Refining a minibinder against a cytidyltransferase-like domain

The target, a cytidyltransferase-like domain-containing protein from Candidatus Uhrbacteria: MTRRVLIFGTFDGFDAGHQFVIAEAAKKGSDLVVAVARDTHVQTLKKKNPKNTQEVRAKRVSEDPHVSQVVLSDETLGTYQILDEINPDVIALGFDQDALKTDITQWMHMHNRSIPIETLSYFPE

The starting binder, a 63-residue miniprotein: MSRREEIRDRLLDLFQEYADRGISAEEMREILREEFREELSDEEFDEFFNFFLVAKSQLGTSN

The predicted pose of the binder on its target:
Amino acid sequence: MTRRVLIFGTFDGFDAGHQFVIAEAAKKGSDLVVAVARDTHVQTLKKKNPKNTQEVRAKRVSEDPHVSQVVLSDETLGTYQILDEINPDVIALGFDQDALKTDITQWMHMHNRSIPIETLSYFPE
Amino acid sequence: MSRREEIRDRLLDLFQEYADRGISAEEMREILREEFREELSDEEFDEFFNFFLVAKSQLGTSN
Repeated sequence: MTRRVLIFGTFDGFDAGHQFVIAEAAKKGSDLVVAVARDTHVQTLKKKNPKNTQEVRAKRVSEDPHVSQVVLSDETLGTYQILDEINPDVIALGFDQDALKTDITQWMHMHNRSIPIETLSYFPE
Repeated sequence: MSRREEIRDRLLDLFQEYADRGISAEEMREILREEFREELSDEEFDEFFNFFLVAKSQLGTSN
């Protein structure tokens, strides 16, 4: 049975760190779905445009052979429509994504959902 | 820009500064809550702060 993995990130520039994260996530299942952050959210939070548009970033991620599907993150953060649309078997999050882990866990509790969340390994330098 | 947007932007600037300094989210929340106590209720503050945490978290670790 194919196991679907969902990960979140910006993936701007697509460097060795991004490749490591994707490879580690692929170890958790063969159906890897990547949610790429929208330009508007990067602009709001970092007060500048990403180097590459969400479409360019998504295309670059889709070219990685580990990646089965790329989607844009939800237009409104916190709604987690992506979880209903993608229906992953596991959510994989980095160590610096603890706030997202907490928020998703609370959302799942309120919506009677129970998707395992696993932590991704740190990128060695 | 509305007064609410001005307050949000100031809070976000400080949030980013503290994050860059490696201050924990829990410690940062209490420091910034006190700094904005005269401008934001606890509920309003928590709405902005939680949004920043989740948004930052969703963007991930890499550049």

The site on the target includes a helical stretch from His41 to Lys46, followed by Lys47 and Lys48. It also takes in the segment from Phe8 to His18, the loop bearing Leu77, and the region from Asp96 to Asp103. The binder's first helix lies against the target's Leu45 and Lys47, while its third helix and C-terminal tail reach Thr10, Leu77, Asp96 and Leu100.

All structures and outcomes here are computed, and experiments might show something different. Each step makes one or more substitutions in the incumbent, the best binder so far, and is compared with it.

Step 1. Valine in place of Gln16 is predicted to strengthen binding. The glutamine, in the binder's first helix, makes a hydrogen bond to the backbone of the target's Leu45. Valine gives that up and rests against Leu45, Lys46 and Lys47. A lysine has a long hydrocarbon stem beneath its charge, so a compact nonpolar group may suit this surface better than a flexible amide. This design becomes the incumbent.

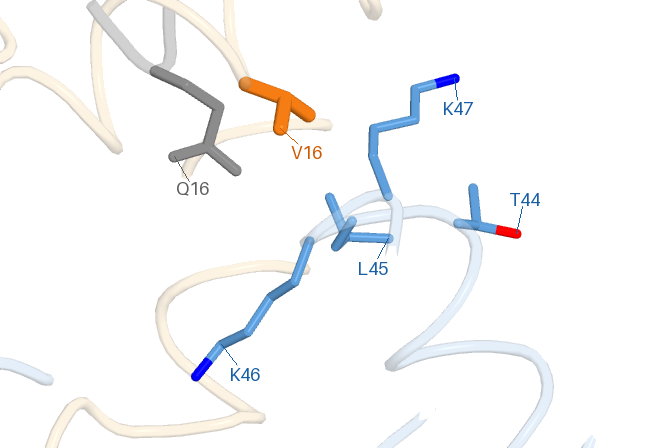
Valine in place of Gln16 near the target's Leu45, Lys46 and Lys47, with the old side chain gray, the new one orange and the target's residues blue. Throughout, dashed lines are the polar contacts of just the one model drawn; the text goes by what most predictions agree on, which may be fewer bonds.

Step 2. Tryptophan in place of Lys56, arginine in place of Ser62 and aspartate in place of Asn63 together come out ahead in the prediction. In the third helix, Lys56 only grazes the target's Leu45, whereas tryptophan lies against Lys46. In the tail, Arg62 trades the serine's hydrogen bond to the target's His18 for contact with Gly17, His18 and Phe123 and salt bridges to Asp15 and Glu125. Asp63 keeps a backbone hydrogen bond to His18, adds one to the backbone of the target's Asp12, and pairs with Lys46 and Lys48. Matching charges are a plausible source of the gain, though no substitution can be credited alone. All three are carried forward.

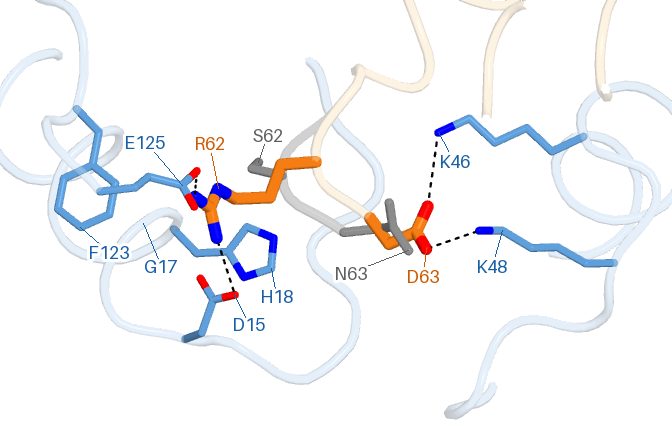
Arginine in place of Ser62 and aspartate in place of Asn63, with the target's Asp15, His18, Lys46, Lys48 and Glu125.

Step 3. With aspartate in place of Val16 and leucine in place of Gln58, predicted binding weakens greatly. Asp16 hardly reaches the target lysines that valine leans on, despite its opposite charge. Leu58, in the third helix, meets the target's Phe8 and Leu100 just as glutamine does. The tail also loses its salt bridge to Lys48. Lost nonpolar contact at position 16 may contribute, but the two effects cannot be separated, and neither substitution is kept.

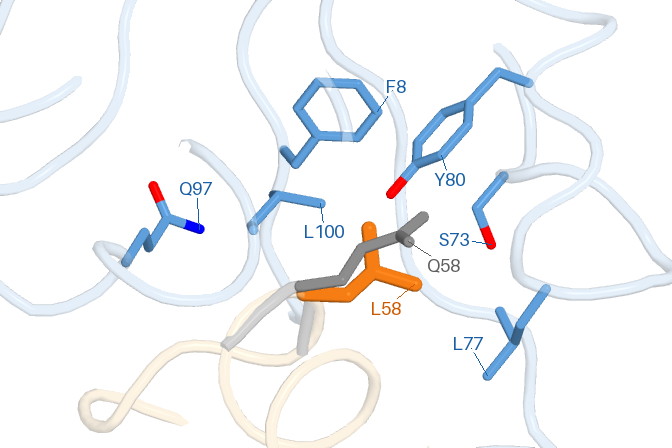
Leucine in place of Gln58, with the target's Phe8, Leu77 and Leu100.

Step 4. Glutamate in place of Val54 falls far behind in the prediction. In the incumbent, this third-helix valine sits against the target's Ala99 and Asp103. The variant cannot be placed reliably on the target, so its contacts are unknown. A reasonable inference is that a longer, negatively charged side chain is unwelcome beside Asp103. Valine stays.

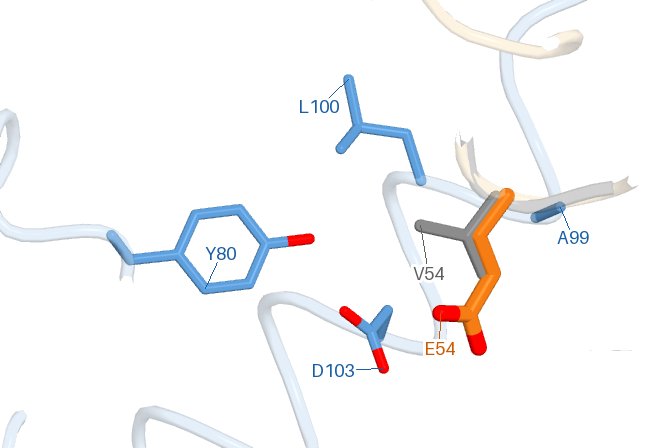
Glutamate in place of Val54, laid onto the earlier design's pose beside the target's Ala99, Leu100 and Asp103.

Step 5. Threonine in place of Val16 and isoleucine in place of Arg62 are predicted to weaken binding. Threonine, similar to valine in shape, stays against the target's Lys46 and Lys47 and adds a hydrogen bond to the backbone of Leu45. Isoleucine still touches Gly17 and His18 but cannot form salt bridges with Asp15 and Glu125, and the binder's neighboring Asp63 lets go of Lys48. The lost charge pairs seem the likelier cause, although threonine may share the cost. The incumbent stands.

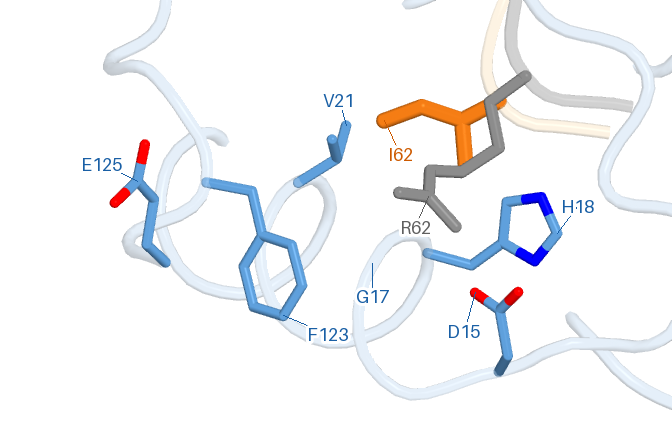
Isoleucine in place of Arg62, with the target's Asp15, Gly17, His18 and Glu125.

Step 6. Methionine in place of Leu53, asparagine in place of Gln58 and leucine in place of Arg62 come out far behind in the prediction. Met53, in the third helix, makes only glancing contact with the target's Ala99, which leucine rests against. The shorter Asn58 leaves Phe8 and Leu100 for Leu77. Leu62 reaches Gly17, His18 and Val21, but again the arginine's salt bridges are gone. Any of these losses could contribute, and all three substitutions are dropped.

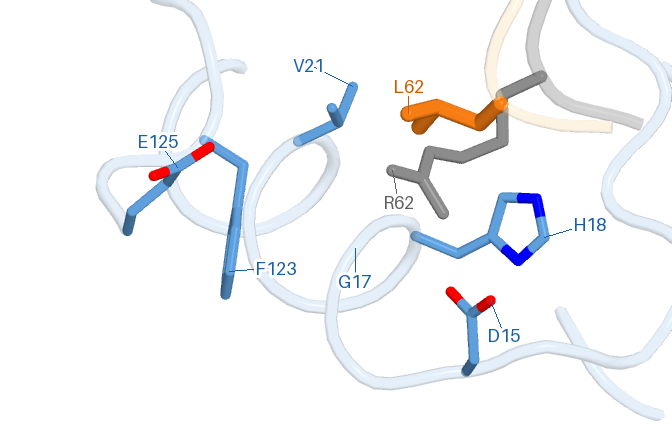
Leucine in place of Arg62, with the target's Asp15, Gly17, His18 and Val21.

Step 7. Serine in place of Asp9 leaves predicted binding about the same. In this comparison, both side chains merely brush the target's Lys47 from the binder's first helix. Removing a charge probably costs little when it is so loosely engaged. With nothing gained, the incumbent keeps Asp9.

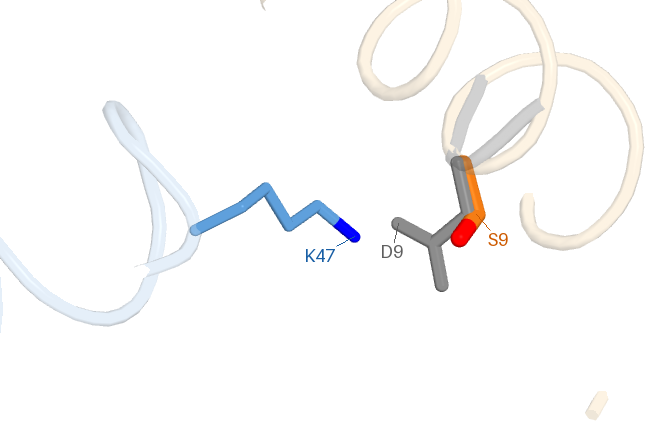
Serine in place of Asp9, near the target's Lys47.

Step 8. Leucine in place of Ala55 is predicted to weaken binding sharply. The third-helix alanine touches the target's Leu45, and leucine reaches both Leu45 and Leu77. That looks like useful hydrophobic contact, but the binder's adjacent Val54 comes away from the target's Ala99. The larger side chain may be wedging the helix out of position, so an added contact need not mean a better fit. Alanine is retained.

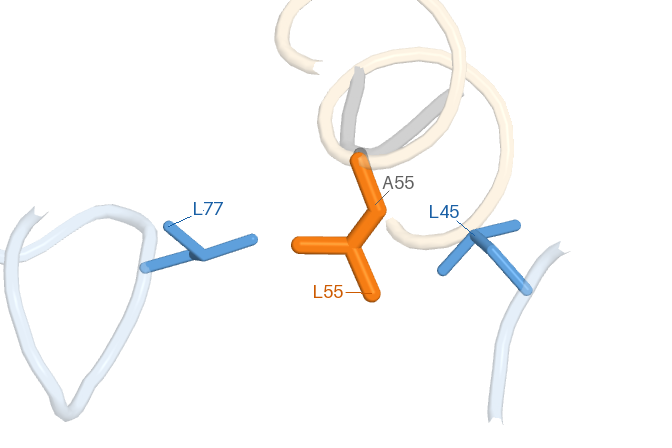
Leucine in place of Ala55, with the target's Leu45 and Leu77.

Step 9. Isoleucine in place of Gln58, with serine in place of Thr61, is predicted to strengthen binding. Ile58 keeps contact with the target's Leu100 and exchanges Phe8 for Leu77, putting a branched hydrocarbon against leucines. In the tail, Ser61 preserves the threonine's backbone and side-chain hydrogen bonds to the target's Asp96. The binder's Leu59 also gains contact with Ala37. Better nonpolar fit around position 58 is plausible, but the serine's share is unknown, and leucine at 58 belonged to a losing pair in step 3. Both substitutions enter the new incumbent.

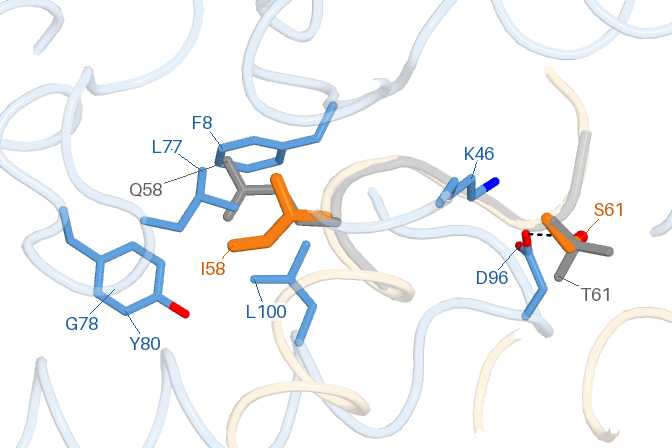
Isoleucine in place of Gln58 and serine in place of Thr61, with the target's Phe8, Leu77, Asp96 and Leu100.

Step 10. Glutamine in place of Leu12 comes out behind in the prediction. From the first helix, leucine covers the target's Leu45 and Lys47. Glutamine stays by Lys47 and makes a hydrogen bond to the backbone of Thr44, but it leaves Leu45. The binder's Val16 also slips off Lys47, and Trp56 loses a hydrogen bond that it makes to the Leu45 backbone in the current incumbent. As in step 1, this surface appears to favor nonpolar contact over an amide's hydrogen bond. Leucine stays.

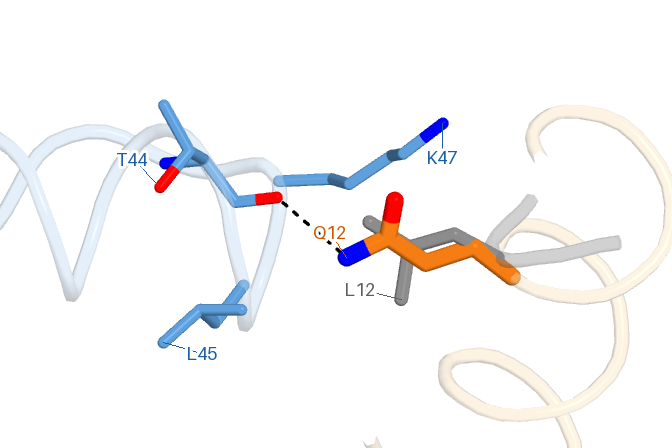
Glutamine in place of Leu12, with the target's Thr44, Leu45 and Lys47.

Step 11. Predicted binding weakens with tyrosine in place of Trp56. Tryptophan lies across the target's Leu45 and Lys46 while donating its hydrogen bond to the Leu45 backbone. Tyrosine keeps only the Lys46 contact, and the binder's Asp9 loses a salt bridge to Lys47 seen in this incumbent. The indole's breadth and ring NH probably provide a fit that tyrosine cannot copy, and tryptophan is kept.

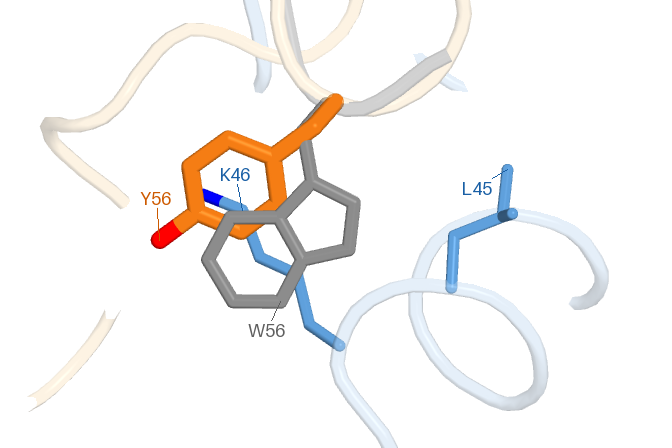
Tyrosine in place of Trp56, with the target's Leu45 and Lys46.

Step 12. Leucine in place of Val16, isoleucine in place of Ser57 and isoleucine in place of Leu59 leave the design far behind in the prediction. No dependable bound structure emerges, so only the old contacts offer clues. Ser57 makes hydrogen bonds to the backbone of the target's Gln97 and Leu100, which an isoleucine side chain cannot do. Leu59 nestles among Ala37, His41, Val42 and Lys46, with its backbone bonded to Thr10. Extra bulk at 16 or 57, or different branching at 59, could each upset the fit. None is adopted.

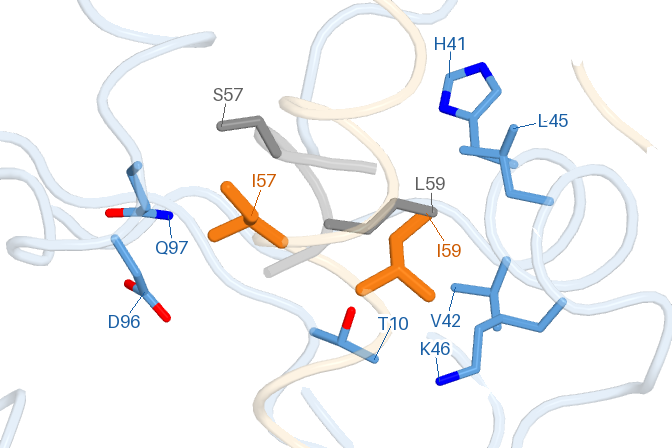
Isoleucine in place of both Ser57 and Leu59, with the target's Thr10, His41, Val42 and Gln97.

Step 13. Glycine in place of Ala55 makes little difference to predicted binding. Without the methyl group, this position only skims the target's Leu45 and Leu77, while the binder's Leu59 picks up Leu45 and loses Ala37. Together with step 8, this suggests that being small matters more at position 55 than the contact it makes. The incumbent keeps alanine.

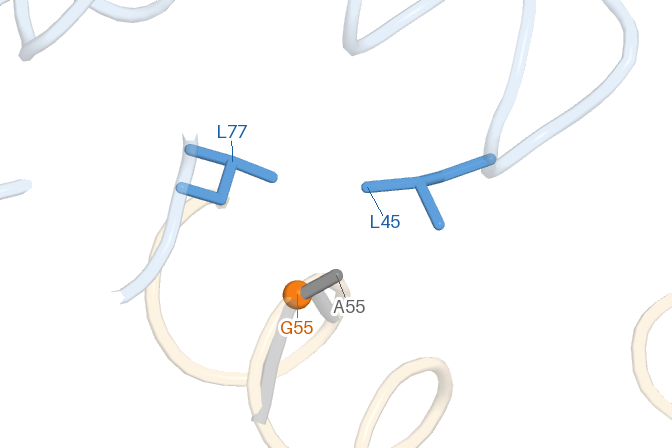
Glycine in place of Ala55, with the target's Leu45 and Leu77.

Step 14. Tryptophan in place of Phe52 is predicted to weaken binding. Either ring, on the third helix, has only marginal contact with the target's Leu45, so direct contacts do not explain the result. The binder's Trp56, one helical turn away, loses its hydrogen bond to the Leu45 backbone, perhaps because the larger ring disturbs it. Phenylalanine remains.

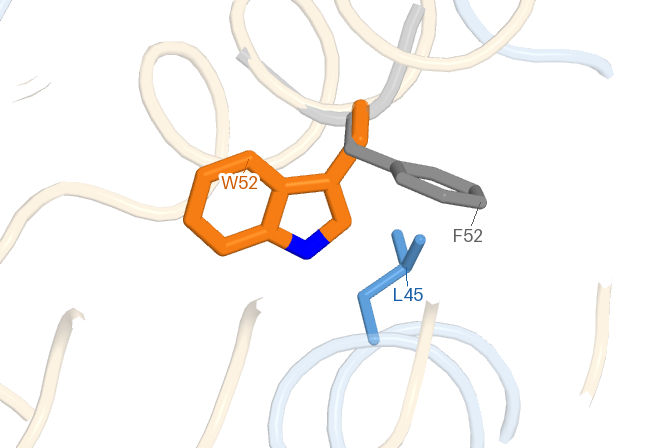
Tryptophan in place of Phe52, near the target's Leu45.

Step 15. Serine in place of Asp13, combined with alanine in place of Glu34, comes out behind in the prediction. In the first helix, a salt bridge to the target's Lys47 gives way to a hydrogen bond, and the binder's Trp56 again loses its bond to Leu45. Position 34, in the second helix, has no consistent contact with the target before or after. The missing charge pair is the more direct explanation, though an effect of alanine on the binder itself cannot be excluded. Both are discarded.

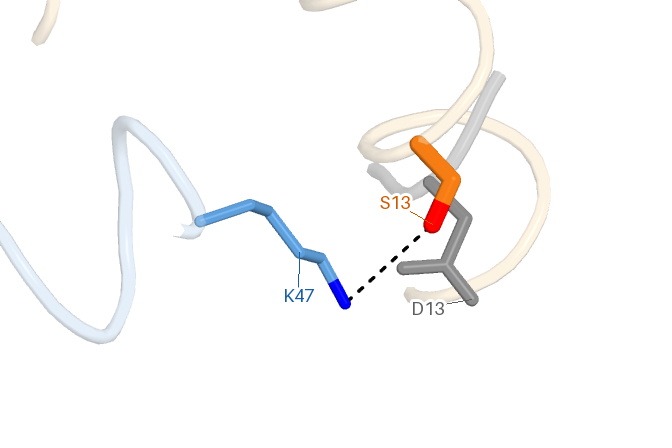
Serine in place of Asp13, near the target's Lys47.

Step 16. Asparagine in place of Arg62 brings a large drop in predicted binding. In this incumbent, arginine runs along the target's Gly17 and His18 and forms a salt bridge with Asp15. Asparagine offers only a backbone hydrogen bond to His18, and the binder's Ser61 sits less closely against Asp96. This substitution isolates position 62. Along with the isoleucine and leucine variants, it suggests that the tail needs both the arginine's reach and its positive charge. Arginine stays.

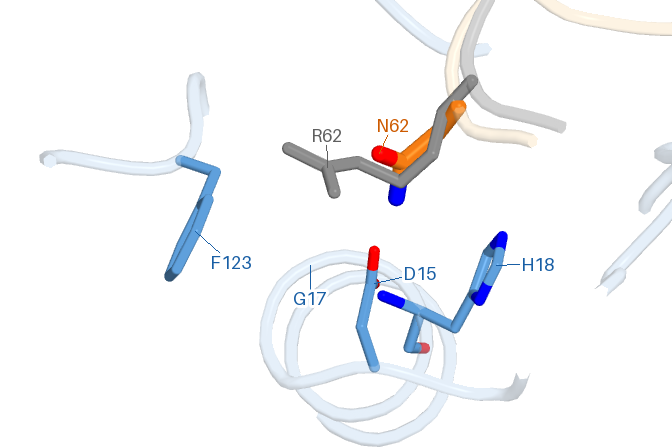
Asparagine in place of Arg62, with the target's Asp15, Gly17 and His18.

Step 17. Valine in place of Leu59, glutamate in place of Arg62 and glutamate in place of Asp63 are predicted to weaken binding severely. Val59 touches the target's Leu45 but loses Ala37 and the backbone-to-backbone hydrogen bond with Thr10. Glu62 scarcely reaches His18 and carries the same charge as Asp15, the arginine's former partner. Glu63 keeps the aspartate's charge, yet loses the salt bridges to Lys46 and Lys48 and the backbone bonds to Asp12 and His18. The tail appears to come loose, though the blame cannot be divided. The incumbent is unchanged.

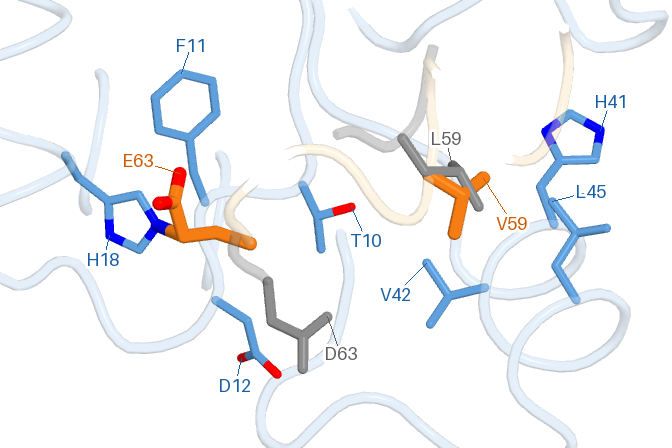
Valine in place of Leu59 and glutamate in place of Asp63, with the target's Thr10, Asp12, His18 and Val42.

The best design overall is the one from step 9, carrying Val16, Trp56, Ile58, Ser61, Arg62 and Asp63. It comes out far ahead of the starting binder in the prediction, and its interface is modelled with confidence.

Its sequence is: MSRREEIRDRLLDLFVEYADRGISAEEMREILREEFREELSDEEFDEFFNFFLVAWSILGSRD

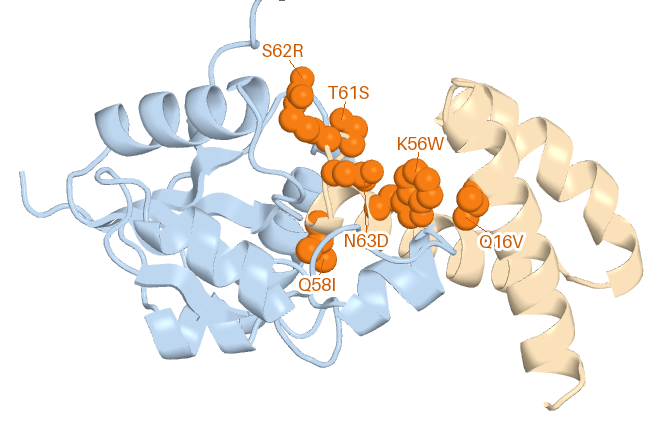
The whole final complex, with the target pale blue, the binder pale orange and the side chains that differ from the start as orange spheres.

Against this target, the predictions favor nonpolar cover over the stretch from Leu45 to Lys47. The binder supplies it with leucine at 12, valine at 16 and tryptophan at 56, whose ring can also make a hydrogen bond to the backbone. An acidic residue at 13 appears useful for pairing with the target's Lys47, while the one at 9 seems dispensable.

Along the binder's third helix, the predictions favor valine at 54 beside the target's Asp103 and a small residue at 55. The best design also has Ser57 bonded to the target's backbone, Ile58 against Leu77 and Leu100, and Leu59 anchored at Thr10, although these were only varied in combination. In the tail, the favored arrangement is a hydroxyl at 61 for the target's Asp96, arginine at 62 for Asp15, and aspartate at 63 for Lys46 and Lys48.

The predictions argue most strongly against a negative charge at 54, bulk at 55 and giving up the arginine at 62. They also disfavor glutamine at 12 or 16, tyrosine at 56 and a larger ring at 52.